Engineer: What surface does this nanobody cover on its target, a protein from Actinomycetes containing the putative catalytic core domain of the NTP pyrophosphohydrolase MazG?

The target: MDISSAQKLAWENKLVKGFNTTDVSLEFGLLTAEVGEAFTAWRKGLPDLGEELADVFLYLAALAEMNGLDLDSEVARKIEKNGRRTYERNEHGAQIRTSGD

The starting nanobody: EVQLVESGGGLVQPGGSLTLSCAASGFTFSSYLFAWYRQAPGKKRELVAFITKDGIAIYMDSVKGRFTISRDNAKNSVYLQMNSLRAEDTAVYYCAAVEVKRERISWGQGTLVTVSS

This is the structural model for those sequences.
Amino acid sequence: MDISSAQKLAWENKLVKGFNTTDVSLEFGLLTAEVGEAFTAWRKGLPDLGEELADVFLYLAALAEMNGLDLDSEVARKIEKNGRRTYERNEHGAQIRTSGD
Amino acid sequence: EVQLVESGGGLVQPGGSLTLSCAASGFTFSSYLFAWYRQAPGKKRELVAFITKDGIAIYMDSVKGRFTISRDNAKNSVYLQMNSLRAEDTAVYYCAAVEVKRERISWGQGTLVTVSS
């Protein structure tokens, strides 16, 4: 499954279930709460960390849909942009960032 | 059944302060996200602030620096401290409890805040 398909399916599920599709501020609240859940699962060694991280992703995808963005395209663009950053090694072999965002 | 009861609304002069309270019952308080919404006459209900179970709070820009949301899990209560009140803050304020995984919102009955000279 790719990001575009997951975004579409997450949105369709919200529509079918009558979940939040209109209040962007609330959706940021839901995302924030889910990040807290994922942190707790990791902190306590709970077996549901993967499920909690998936929920975080699905809230991000819904935010993208609410704002008319294709998250797949946004991620691809950002990965490419990050890959253009230039690094040089200093006189001790360590990498030092010299250009980019 | 989730029940939310707001209190603390009233008439206040511009520049004044009020503390709104929301008493919650009928559910496991600590597992919910809470929010304050407000609705001015003739306008849509809008989010003012929310607070996660982990204590992370976010505010709409127009109230940031003036309003503080907090929660007290021992008292099953949510608060909104409103300082430096302005006429545009006049609205009915609603407490909301949000079950995140089900995206289910439970609403209180509201408390009126009027800011005028």

Analyst: A mostly helical patch, where target L26, F28, G29, L30, T32 and A33 lie beside acidic residues and a loop carrying F19. Numbering is sequential along each chain, not an antibody scheme. All structures and outcomes here are computed, not measured.

Engineer: How do the binder edits D54H and E103I affect the favourability of binding?

Analyst: Predicted favourability falls steeply, and no reliable pose emerges. D54 only grazes the target, whereas E103, in CDR3, forms a salt bridge with target K14, hydrogen-bonds to N20's backbone and packs against F19 and L30. Isoleucine cannot make those polar links, a plausible cost, though neither edit is isolated.

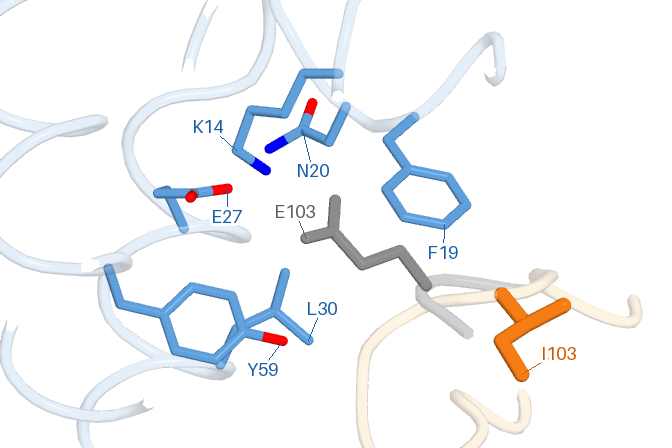
E103I laid onto the earlier pose, old side chain gray and new orange, with target K14, F19 and N20 in blue. The close-ups each come from a single predicted structure, whose polar contacts are dashed; some don't hold up in repeat predictions, and the text doesn't count them.

Engineer: Are V100A, K101F and E103V together a gain or a loss?

Analyst: A large predicted loss, with no dependable placement. These CDR3 edits shorten the side chain against target L30, A33 and Y59, remove the positive charge pairing with target E34, E52 and D55, and take away K14's partner. Any could contribute.

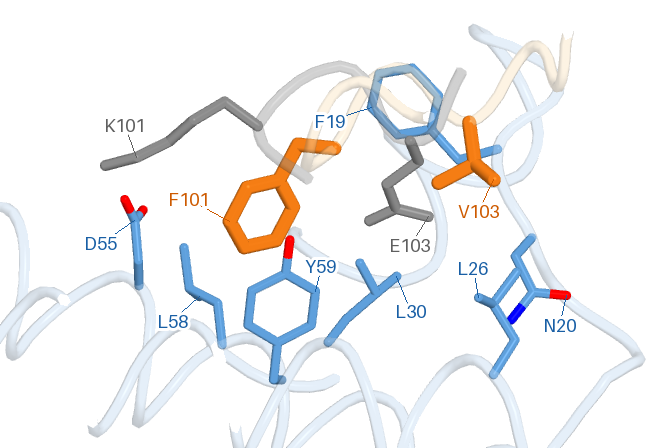
E103V and K101F with target F19, L30, D55 and Y59.

Engineer: Does D54E bind more poorly or more strongly than the baseline, our best design so far?

Analyst: More strongly, by prediction, so it becomes the baseline. In CDR2, aspartate only brushes target G36, E37 and T40, while the longer glutamate settles against G36. That reach may outweigh the like charge of nearby E37.

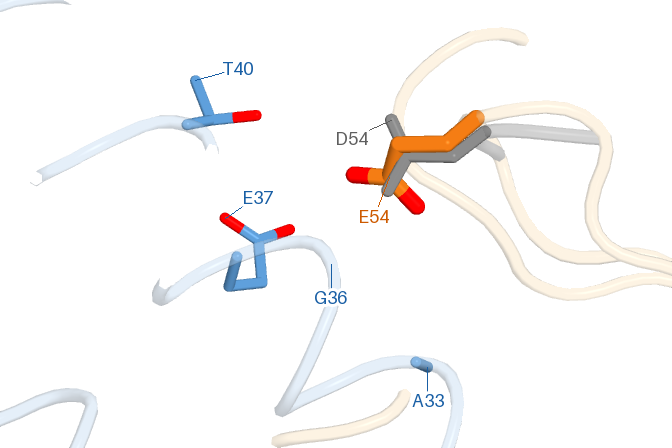
D54E with target G36, E37 and T40.

Engineer: What do I56L and I105M do to favourability?

Analyst: It is predicted to drop. Binder position 56 still meets target T32, position 105 still meets L26, and binder E103 gains a hydrogen bond to target Y59. The contacts don't explain the decline.

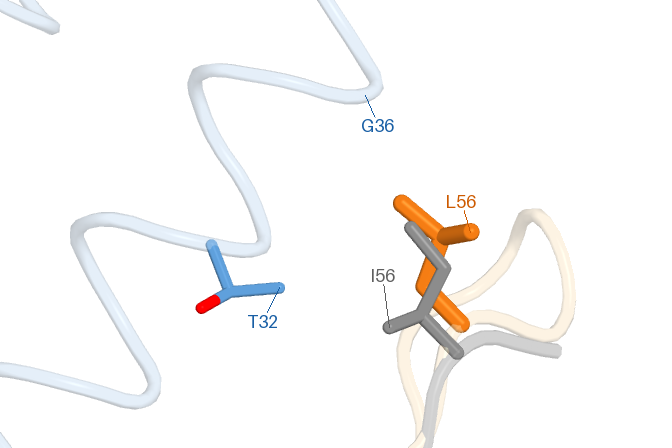
I56L with target T32 and G36.

Engineer: Is combining L33Q, E54L and E103Y a gain or a loss?

Analyst: A predicted wash, so the baseline stays. Binder Q33 shifts from target G29 to A33. Binder Y103 keeps only F19, while L54 covers G36 without a charge beside target E37. Relieved repulsion might offset the lost polar links.

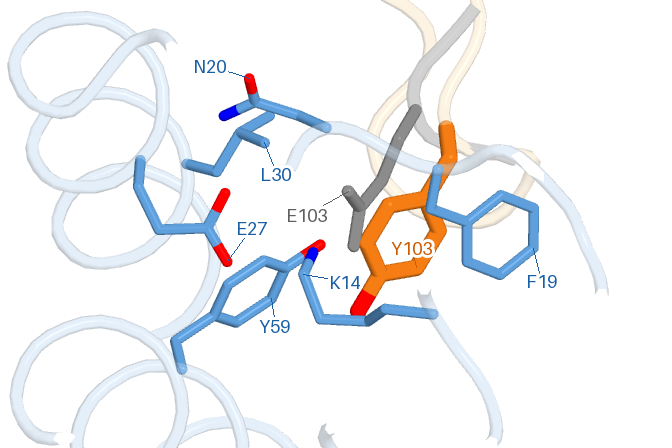
E103Y with target K14, F19 and N20.

Engineer: With F50T and I56Q, is binding weaker or stronger?

Analyst: Weaker in the prediction, with an uncertain pose. In the baseline's CDR2, F50 covers target F28, G29 and T32, and I56 also meets T32. More polar replacements probably suit this helix face less well.

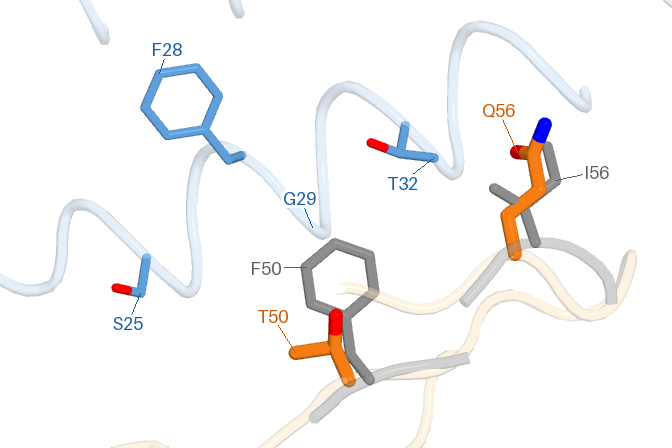
F50T and I56Q with target F28, G29 and T32.

Engineer: How does favourability respond to T52H and E103L?

Analyst: It is computed to fall sharply, with no trustworthy pose. Histidine may crowd target T32 and A33, where the binder's small threonine sits, and leucine cannot pair with target K14. Their effects cannot be separated.

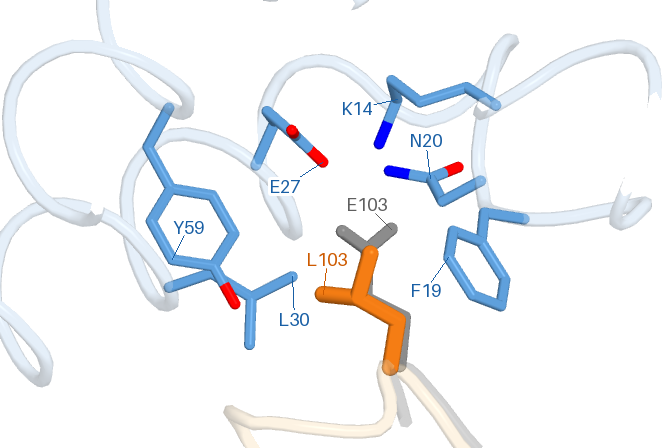
E103L with target K14, F19 and L30.

Engineer: Gain or loss for S31D, V98I and R102K?

Analyst: A predicted loss. Binder position 31 still lacks a steady contact, 98 stays against target L26, and 102 still grazes F19. Elsewhere, binder L33 leaves target G29 and binder F50 leaves F28 and T32, suggesting a shifted fit.

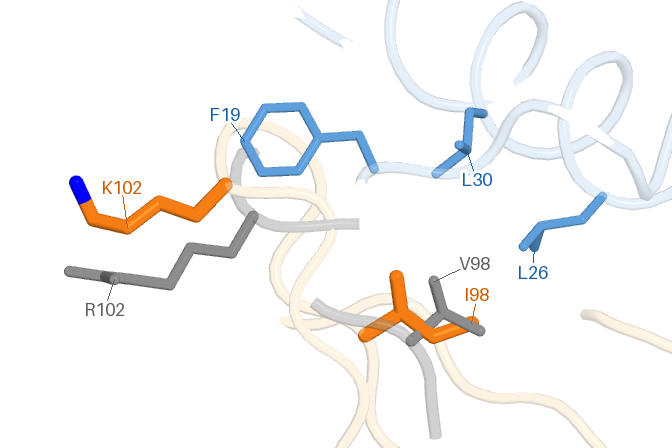
V98I and R102K with target F19, L26 and L30.

Engineer: Does I105Y bind worse or better than the baseline?

Analyst: Worse, as modelled. Tyrosine keeps this CDR3 position against target L26, but binder V98 loses its own contact there. The ring may be too bulky to share that leucine.

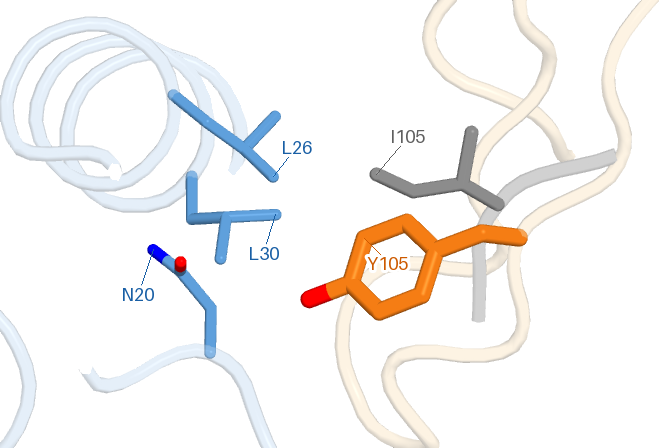
I105Y with target N20, L26 and L30.

Engineer: Which way do F50S and E103Y move favourability?

Analyst: Down, by prediction, and the pose is unresolved. Serine gives up the ring covering target F28, G29 and T32, and tyrosine the charge facing K14. Since E103Y also appears in the neutral round, F50S is the likelier culprit, though that is unproven.

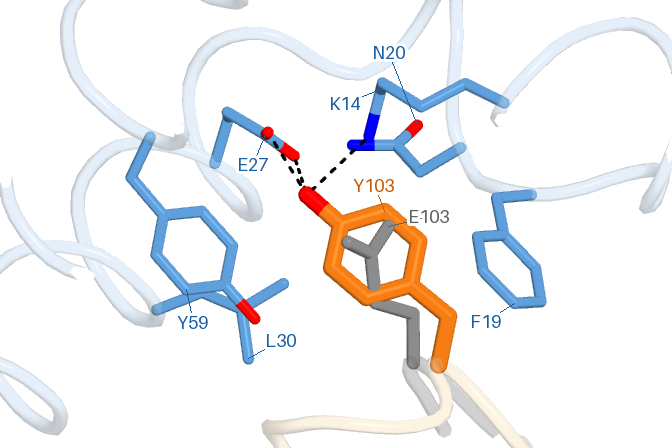
E103Y with target K14, N20 and E27.

Engineer: Do L33V and I105L amount to a gain or a loss?

Analyst: A predicted gain, and both carry forward. In CDR1, position 33 trades packing against target G29 for a light touch on A33. Binder L105 only skims target L26, and I58 picks up T32. With packing mostly reduced, the contacts don't explain the improvement.

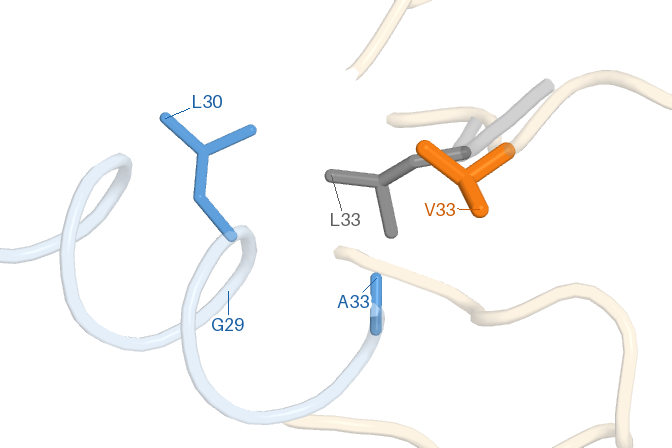
L33V with target G29, L30 and A33.

Engineer: With V33L and V100S, is binding poorer or stronger?

Analyst: Stronger, as computed, making this the baseline. Binder L33 now rests against target A33. Binder S100 loses valine's packing on L30 and A33 but keeps the backbone hydrogen bond to Y59. New hydrogen bonds, from binder E103 to target Y59 and binder R104 to target K17's backbone, may compensate.

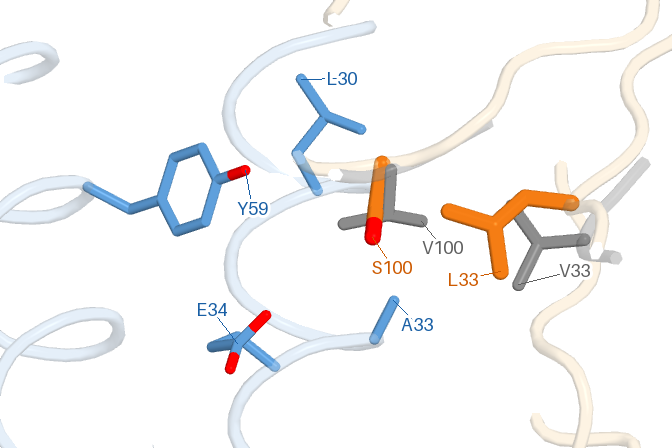
V100S and V33L with target L30, A33 and Y59.

Engineer: How is favourability affected by F34M, I58M and S100V?

Analyst: It is predicted to rise, and all three are kept. Binder V100 packs against target L30, A33 and Y59, while binder L33 moves onto G29 and L30. Binder M34 has no steady contact, and M58 loosens against target T32. Better hydrophobic coverage may help, but no edit earns sole credit.

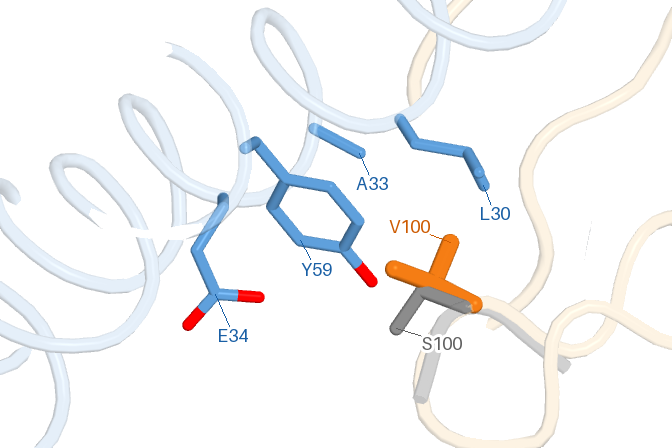
S100V with target L30, A33 and Y59.

Engineer: Are M34F, V100S and L105P a gain or a loss?

Analyst: A large predicted loss. Binder position 100 exchanges its packing and backbone bond to target Y59 for a hydrogen bond to E37, while P105 still meets target L26. An earlier baseline tolerates F34 and S100, so I suspect proline's constrained backbone distorts CDR3.

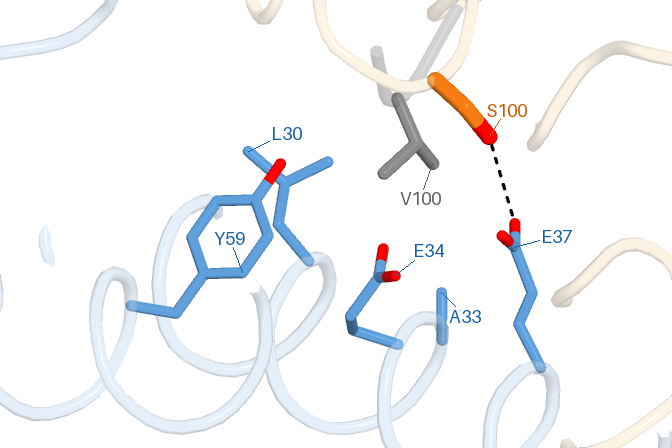
V100S with target L30, E37 and Y59.

Engineer: Does F50L bind less or more tightly than the baseline?

Analyst: Less tightly, by prediction. Leucine keeps target G29 but loses F28 and T32, although binder M58 moves against both. Binder L33 also loses its packing. A broad ring seems better at covering the space beside a glycine.

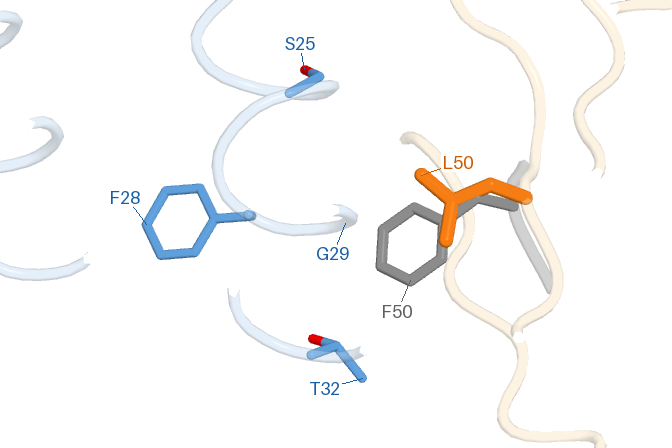
F50L with target F28, G29 and T32.

Engineer: What happens to favourability with M58L and R102Y?

Analyst: The prediction has it declining. Binder L58 gains packing on target F28 and T32, but binder F50 loses those same contacts, and framework Y37 loses its hydrogen bond to target D23. Position 102 still only brushes F19. Leucine may displace a better partner.

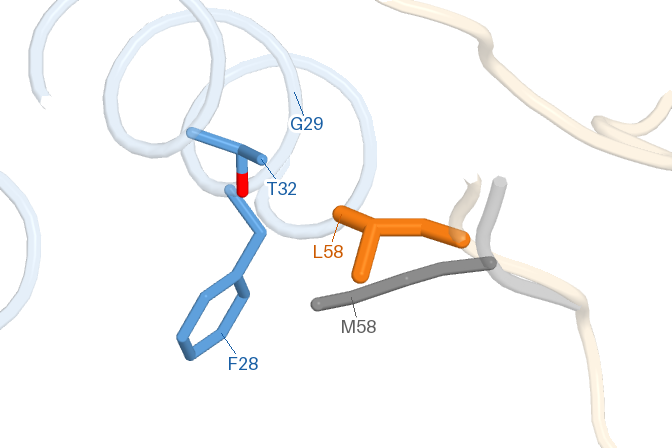
M58L with target F28, G29 and T32.

Engineer: Is E103H a gain or a loss?

Analyst: A predicted loss. Histidine packs against target F19 and Y59 and hydrogen-bonds to Y59, but gives up K14, N20 and L30. This lone edit suggests glutamate's links are worth the proximity of negatively charged target E27.

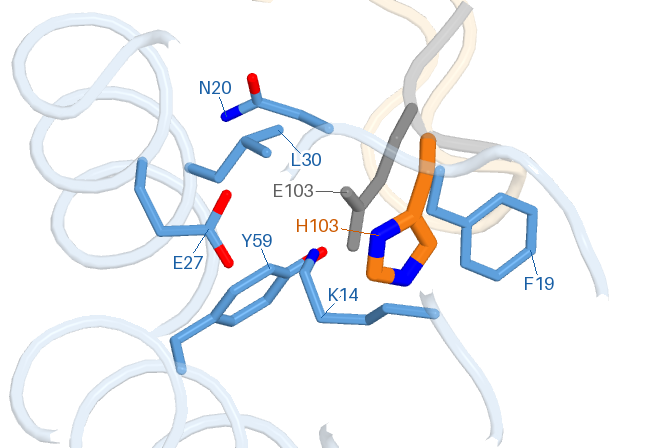
E103H with target K14, F19, N20 and Y59.

Engineer: Which design comes out best overall?

Analyst: The one carrying F34M, D54E, I58M and I105L. It is predicted to bind far better than the start, with moderate confidence in its interface.

Its sequence: EVQLVESGGGLVQPGGSLTLSCAASGFTFSSYLMAWYRQAPGKKRELVAFITKEGIAMYMDSVKGRFTISRDNAKNSVYLQMNSLRAEDTAVYYCAAVEVKRERLSWGQGTLVTVSS

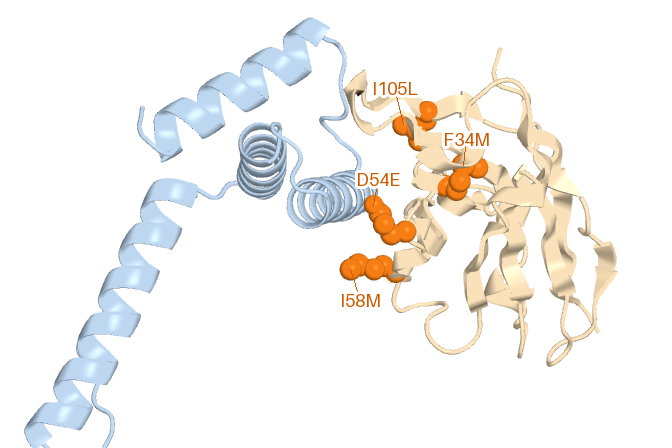
The final complex, target pale blue and binder pale orange, with side chains that differ from the start as orange spheres.

Engineer: What does this target want from a binder?

Analyst: The predictions favour hydrophobic cover along the helix: an aromatic ring at binder position 50 over target F28, G29 and T32, compact T52 and nonpolar I56 beside it, and aliphatic side chains at 33, 98, 100 and 105 around target L26, L30 and A33. Serine can serve at 100 where the backbone bond to target Y59 survives.

Around that core, they favour matched charges: binder K101 against target E34, E52 and D55, binder K53 against E37, and binder E103 against K14, with glutamate at 54 reaching target G36. They disfavour shrinking F50, placing tyrosine at 105 or histidine at 103, and, less certainly because those edits come in combinations, putting proline at 105 or stripping CDR3 of its salt bridges.